Researcher: The target is the DUF3509 domain-containing protein from Azotobacter.

Target sequence: MESTRELLVEALAPYKIDIGGVRPDGSRLLTLQNGAGEILIERPLSPVQLMDKWLLIDVVDGIHRDLRILEGRLTPKVIAALERGQCARQNDVF

Starting binder: SRIRRELQELIEYIRDTLDEIKKKYPEELKEFRLHQNFQNFLKYVDSVEEKLEKGELTEEQIADQIAELRNMFHQQLIRMSTFIIIELRERANQ

A model of the two together, with the target as the first chain:
Amino acid sequence: MESTRELLVEALAPYKIDIGGVRPDGSRLLTLQNGAGEILIERPLSPVQLMDKWLLIDVVDGIHRDLRILEGRLTPKVIAALERGQCARQNDVF
Amino acid sequence: SRIRRELQELIEYIRDTLDEIKKKYPEELKEFRLHQNFQNFLKYVDSVEEKLEKGELTEEQIADQIAELRNMFHQQLIRMSTFIIIELRERANQ
Repeated sequence: MESTRELLVEALAPYKIDIGGVRPDGSRLLTLQNGAGEILIERPLSPVQLMDKWLLIDVVDGIHRDLRILEGRLTPKVIAALERGQCARQNDVF
Repeated sequence: SRIRRELQELIEYIRDTLDEIKKKYPEELKEFRLHQNFQNFLKYVDSVEEKLEKGELTEEQIADQIAELRNMFHQQLIRMSTFIIIELRERANQ
């Protein structure tokens, strides 16, 4: 667990992360904060996600995607474009 | 057209950047380079380039491809950097 924690700290820098203790279902809660101490992401991680290299990569990838939505791409224009892209086959022109 | 040239330059930039990273971390990325997710991305880049060369893309479609490729490329860079960090830590712990 300590090497996995150190990996997540490095992979998710400059954000601050905490990994909680083992919950009754075997999962641990990942908490990610910005520099101001605001919690941006809380995500339960399964034991296999913390142990499997490829699943851990998927966790980091997903967190970065969510952070891009929250911090790097949260202008009204960018948000509207992302929503239209996801709904392009519906009535997104309106 | 300028937007056609922009897509061509993006494709070249993607390939050059990936080649540079693979040269810098050849052993660390050996398994990553074979993984289906990465291979699917490379096939997608090739497919976009082929359609562009055949004149099968409208200017609107070219703009959409630029946005999509940038997003996919960014995701691949995150996945690669995470994988490199994992491999470097595993080697340091041996």

All structures and effects on binding here are computed, with nothing measured at the bench.

Does F83→A in the binder raise binding?

Modeller: It doesn't; predicted binding falls, so the starting design remains the current lead. F83, on the binder's fourth helix, rests against target K53, W54 and I57. Alanine removes the ring, and the binder can no longer be placed reliably. The ring probably supplies nonpolar contact that this design needs.

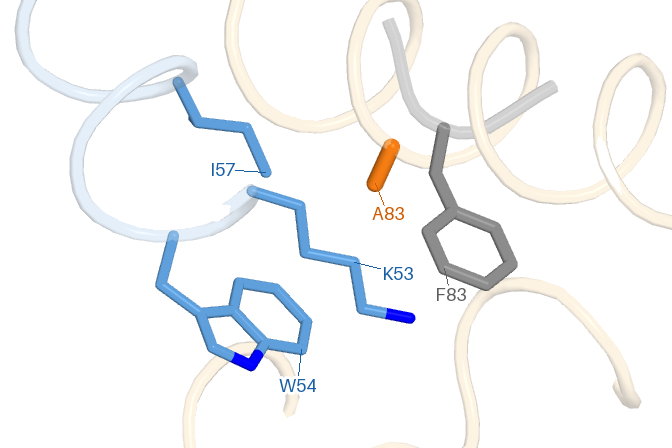
F83→A beside target K53, W54 and I57, with the old side chain gray, the new one orange and target residues blue. Only one of the repeated predictions is pictured each time, with dashes for its possible hydrogen bonds; some don't hold up in repeat predictions, and the text doesn't count them.

Researcher: How would R89→I change engagement with the target?

Modeller: It greatly strengthens predicted engagement, and this design becomes the current lead. On helix 4, R89 forms salt bridges with target E6 and E10, hydrogen-bonds to the E6 backbone and lies against E6 and L7. Isoleucine gives up the polar bonds and nestles against target S3, E6 and L7. A compact hydrophobic group seems worth more here than salt bridges that must compete with water.

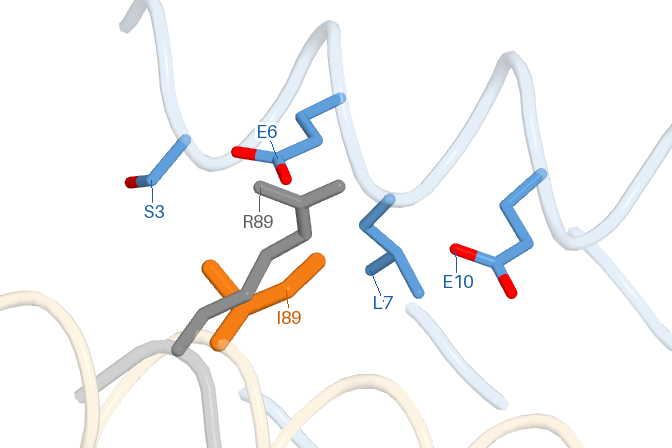
R89→I with target S3, E6, L7 and E10.

Researcher: What does I78→V + F83→A do to binding?

Modeller: It boosts modelled binding substantially, and both edits carry forward. The binder shifts, and V78 on helix 4 meets target V60 as well as H64, which isoleucine already reached. A83 only grazes target I57, and binder E31 loses its hydrogen bond and packing with target W54. Two smaller side chains may let the helix settle differently. F83→A hurt the starting design, so context appears to matter, but neither edit can take sole credit.

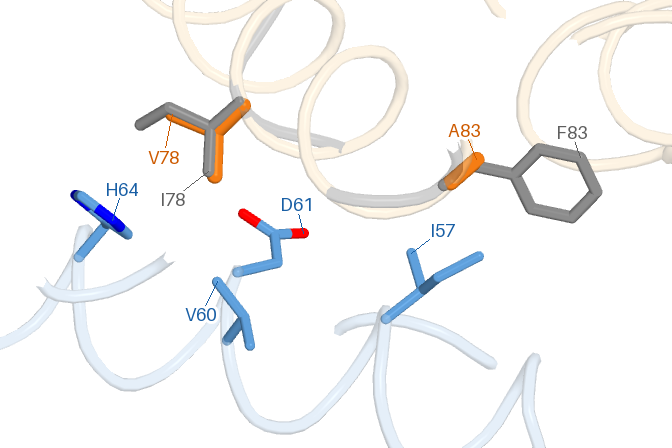
I78→V + F83→A with target I57, V60, D61 and H64, the old binder overlaid on the new pose.

Researcher: Does A83→G raise binding?

Modeller: No, it lowers predicted binding, and alanine stays. Both residues just brush target I57, though the pose moves, so the contacts explain little. Glycine's flexibility may destabilize helix 4.

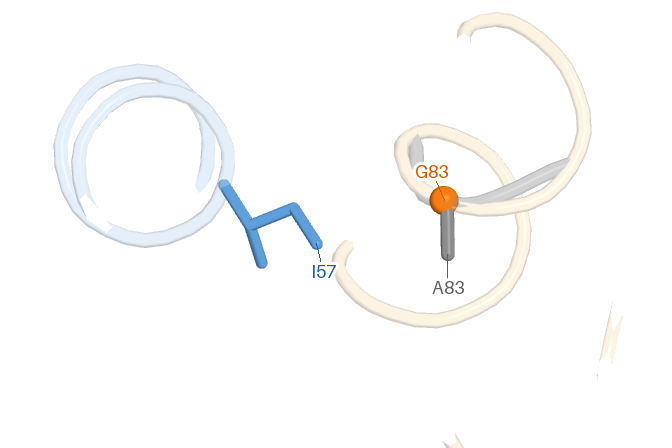
A83→G near target I57, the old binder overlaid on the new pose.

Researcher: How would N71→V + R79→K affect engagement?

Modeller: The pair weakens computed engagement and is dropped. On helix 4, position 71 trades light contact with target R68 and L74 for light contact with L82. K79 still lies against target I57 and D61, but of arginine's salt bridges to D58 and D61, it keeps only the one to D58. Binder Q75 and V78 move against target D61 in the shifted pose. Arginine's broad charged group may span the acids better, although the valine could also contribute to the loss.

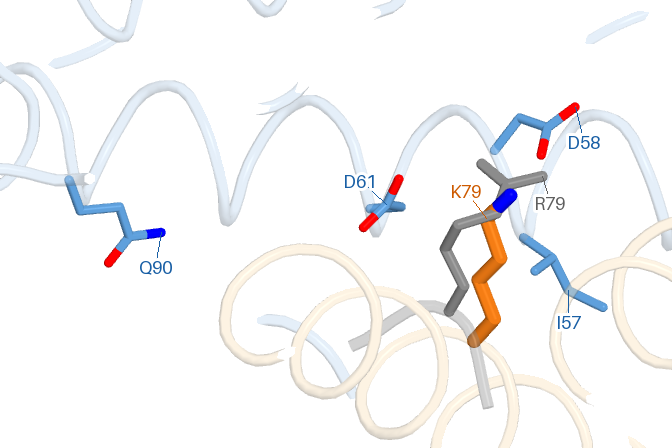
R79→K with target I57, D58, D61 and Q90.

Researcher: Briefly, how does F32→R + E60→K change binding?

Modeller: It erodes predicted binding severely, so the current lead stands. F32 on helix 2 leans on target W54, while E60 on helix 4 has no stable target contact. The variant has no dependable pose. Replacing the tryptophan's aromatic partner with a charge is a plausible cause, but the charge reversal at 60 cannot be excluded.

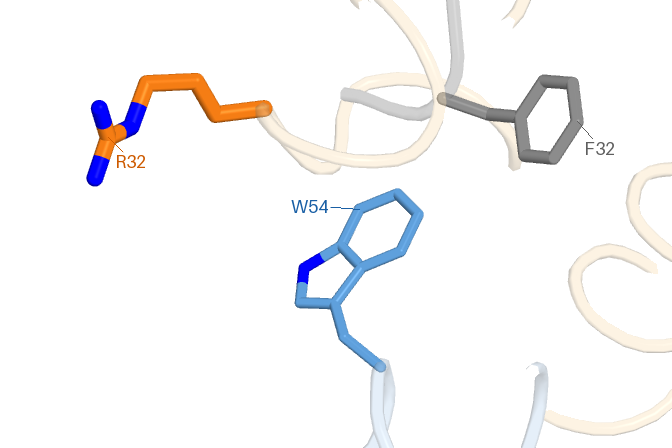
F32→R beside target W54, the variant overlaid on the earlier design's pose.

Researcher: Does E68→I + N71→A improve binding?

Modeller: It doesn't; expected binding drops, and neither edit is kept. Binder E68, on helix 4, has no steady partner, whereas I68 reaches target V78 and A81. Position 71 goes from skimming target R68 and L74 to resting on L82. The binder moves, and its Q75 gains a hydrogen bond to target D61, but its E31, F32 and H35 lose their hold on target K53 and W54. That loss may outweigh the new contacts.

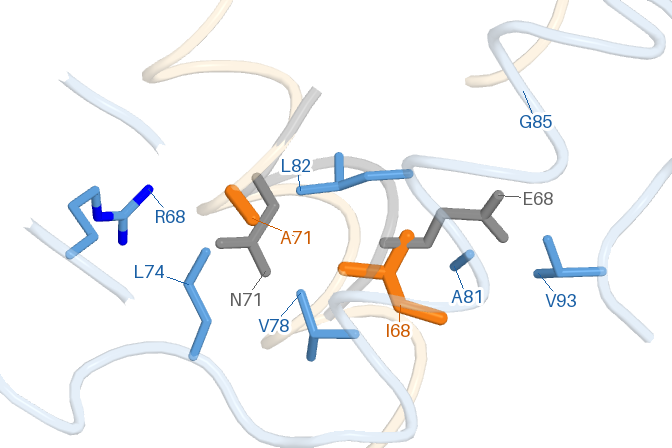
E68→I + N71→A with target R68, L74, V78, A81 and L82.

Researcher: What happens to engagement with N37→L + N71→Q?

Modeller: It weakens sharply in the prediction, leaving the current lead in place. N37 on helix 3 makes no lasting target contact, and binder N71 only skims target R68 and L74. The variant's placement is uncertain, and these sparse contacts don't explain so large a loss.

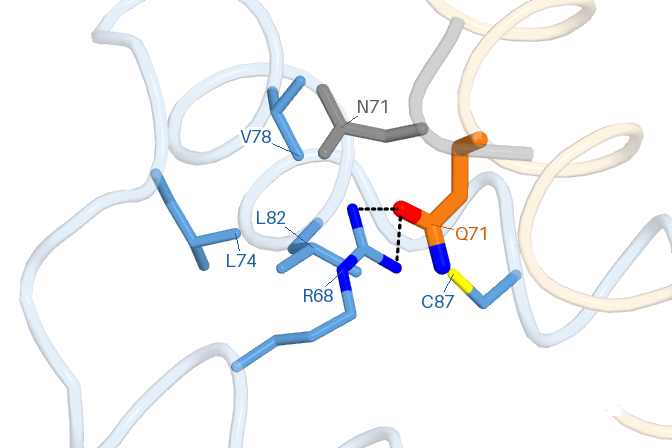
N71→Q with target R68, L74, V78 and L82.

Researcher: How does M72→A + V78→I change binding?

Modeller: It erodes modelled binding heavily and is set aside. Neither residue at binder position 72 engages the target steadily, while the restored I78 keeps target H64 but loses V60. The pose shifts: binder E31, F32 and H35 release target K53 and W54, binder R33 and L34 take over at W54, and R33 pairs with target D52. This fits a preference for valine at 78, though the edit at 72 may also matter.

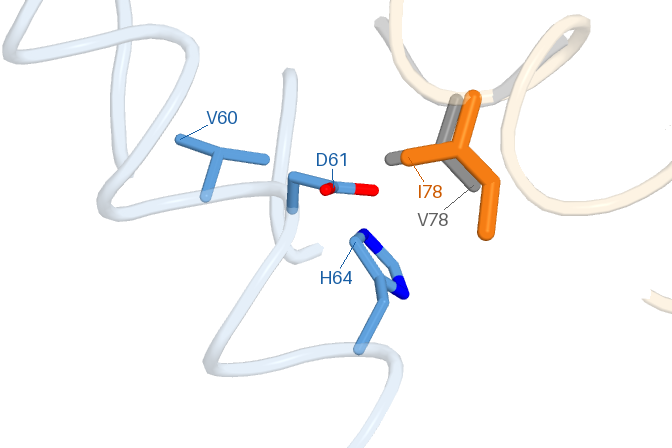
V78→I with target V60, D61 and H64.

Researcher: Does D64→Q + T82→Y raise binding?

Modeller: No, predicted binding falls steeply, and the current lead holds. On helix 4, D64 lightly touches target K77, and T82 fits against target I57 and V60. No convincing pose emerges after the edits. Tyrosine may be too bulky for threonine's space, but its effect isn't separated from that of Q64.

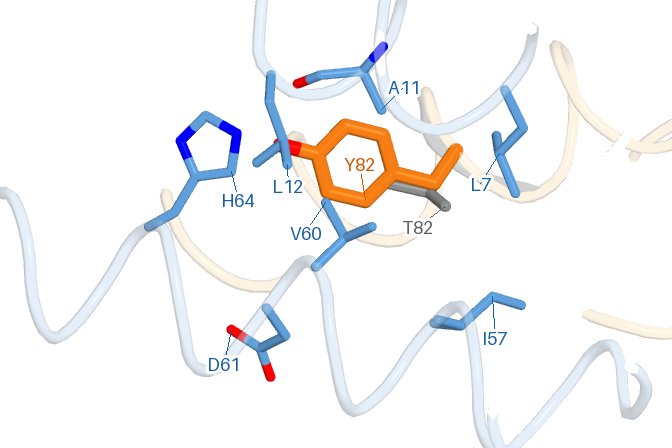
T82→Y among target I57, V60, D61 and H64, the variant overlaid on the earlier design's pose.

Researcher: How would E31→D + T82→K alter engagement?

Modeller: It greatly weakens computed engagement, so neither edit carries forward. In the current lead, E31 on helix 2 forms a salt bridge with target K53, and T82 sits against target I57 and V60. The variant cannot be positioned with confidence. Aspartate shortens the acid's reach, and lysine brings a long, charged chain to a nonpolar patch; either could be responsible.

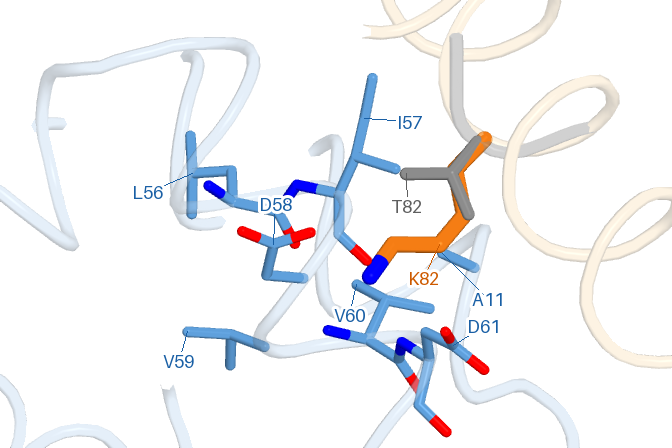
T82→K near target I57, D58, V60 and D61, the variant overlaid on the earlier design's pose.

Researcher: What does E31→S alone do to binding?

Modeller: It erodes predicted binding severely, and glutamate stays. The salt bridge to target K53 disappears, serine merely brushes target W54, and the binder shifts. As a single edit, this is more direct evidence that a long acidic side chain helps anchor helix 2.

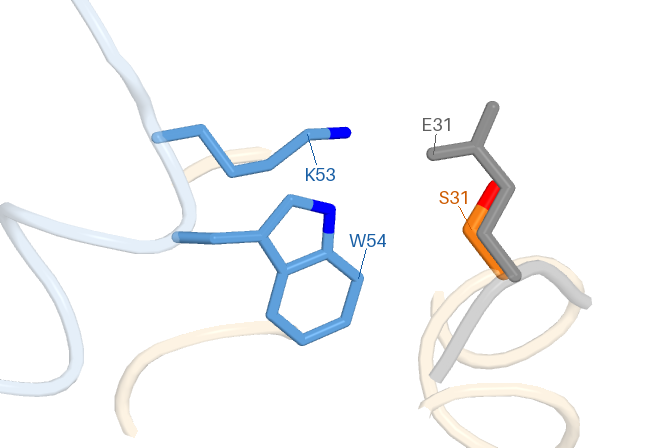
E31→S with target K53 and W54.

Researcher: Does I89→A raise binding?

Modeller: It doesn't; modelled binding is far lower, so isoleucine remains. I89 covers target S3, E6 and L7, and with alanine there is no reliable pose. Together with R89→I, this suggests that the site rewards hydrophobic bulk, and that simply removing arginine's charge is not enough.

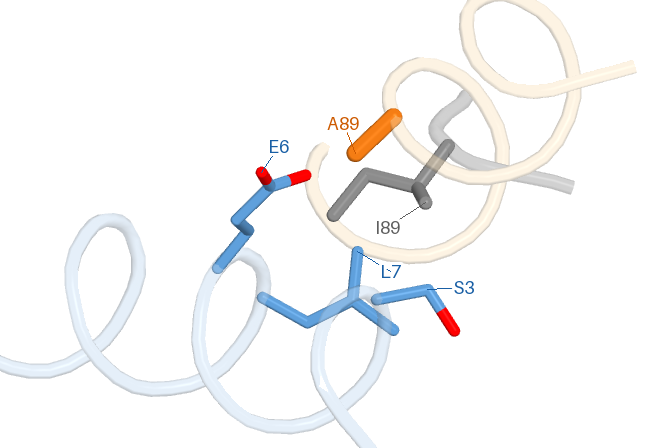
I89→A with target S3, E6 and L7.

Researcher: How would E68→I + S81→K change engagement?

Modeller: It strengthens predicted engagement, and this design becomes the current lead. Neither original helix 4 residue has a steady target partner. Now I68 rests on target A81, and K81 grazes target E10. As the pose adjusts, binder Y44 and K51 meet target V93, and binder N93 hydrogen-bonds to target S3. The broader interface may explain the gain. E68→I lost ground when paired with N71→A, so the credit here belongs to the combination.

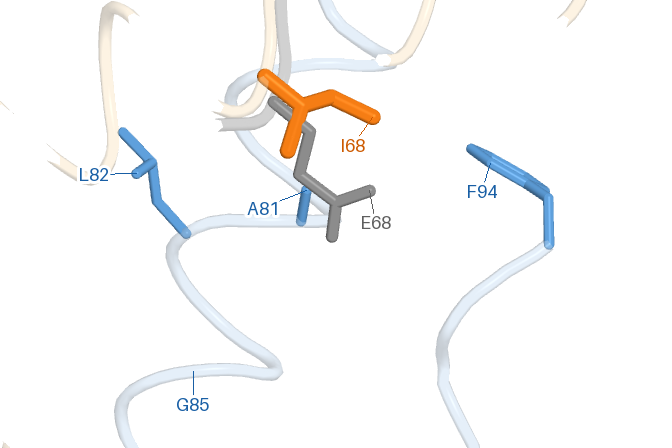
E68→I with target A81, L82, G85 and F94.

Researcher: How does H35→W + S47→L change binding?

Modeller: It erodes expected binding sharply, and the current lead is unchanged. Binder H35, in a loop, lies against target W54, while S47 on helix 3 just reaches target V93. The variant has no trustworthy placement. Both replacements are larger, so crowding at either site is possible.

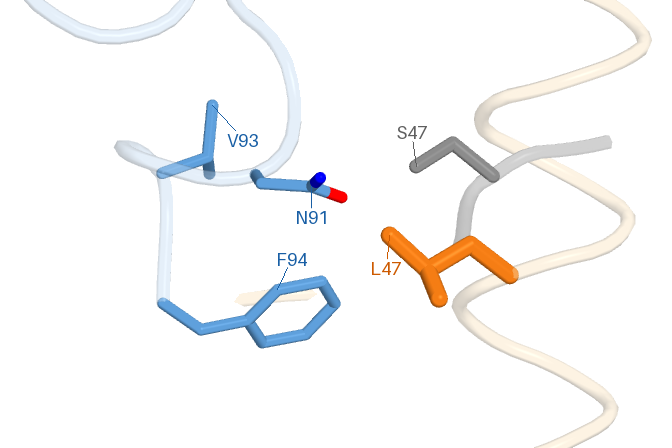
S47→L with target N91, V93 and F94.

Researcher: Does N40→D + Y44→F raise binding?

Modeller: It doesn't; predicted binding is about flat, and the edits aren't kept. On helix 3, N40 sits against target A88 and Y44 against target V93. Afterward, D40 only brushes A88, F44 grazes target Q90, and binder K51 loses V93. These contacts with the target's loop may contribute little, or their loss may be offset elsewhere.

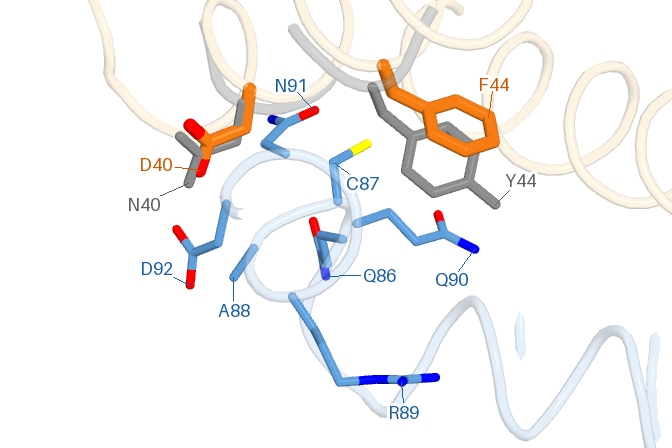
N40→D + Y44→F beside the target stretch from Q86 to D92.

Researcher: Which design comes out best overall?

Modeller: The one carrying E68→I + I78→V + S81→K + F83→A + R89→I. It is predicted to bind far better than the start, with a confidently modelled interface.

Its sequence: SRIRRELQELIEYIRDTLDEIKKKYPEELKEFRLHQNFQNFLKYVDSVEEKLEKGELTEEQIADQIAILRNMFHQQLVRMKTAIIIELIERANQ

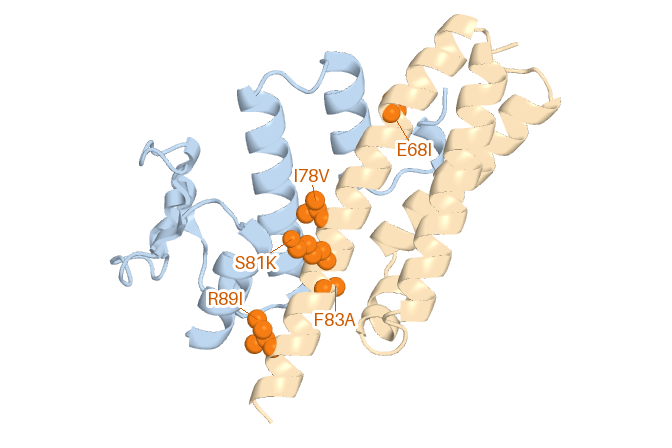
The final complex, with the target pale blue, the binder pale orange and side chains that differ from the start as orange spheres.

Researcher: What does this target want from a binder?

Modeller: The predictions favor a long helix 4 with closely fitted, largely nonpolar contacts. That means isoleucine at binder 89 against target S3, E6 and L7, and a compact residue such as threonine at 82 against target I57 and V60. Binder V78 with A83, and I68 with K81, are favored as pairs. Binder I85 and I86 add packing around target L7, though no edit probes them.

Polar contacts flank this strip. Binder R79 bridges target D58 and D61, and binder N71 and H74 hydrogen-bond to target R68. From helix 2 and its loop, the predictions favor glutamate at 31 for target K53, with F32 and H35 against target W54.

They disfavor serine at binder 31, glycine at 83, and alanine or arginine at 89. On the less certain evidence of paired edits, they also argue against large side chains at 82, arginine at 32, tryptophan at 35, lysine at 79, replacing N71, and gaining new contacts at the expense of the hold on target K53 and W54.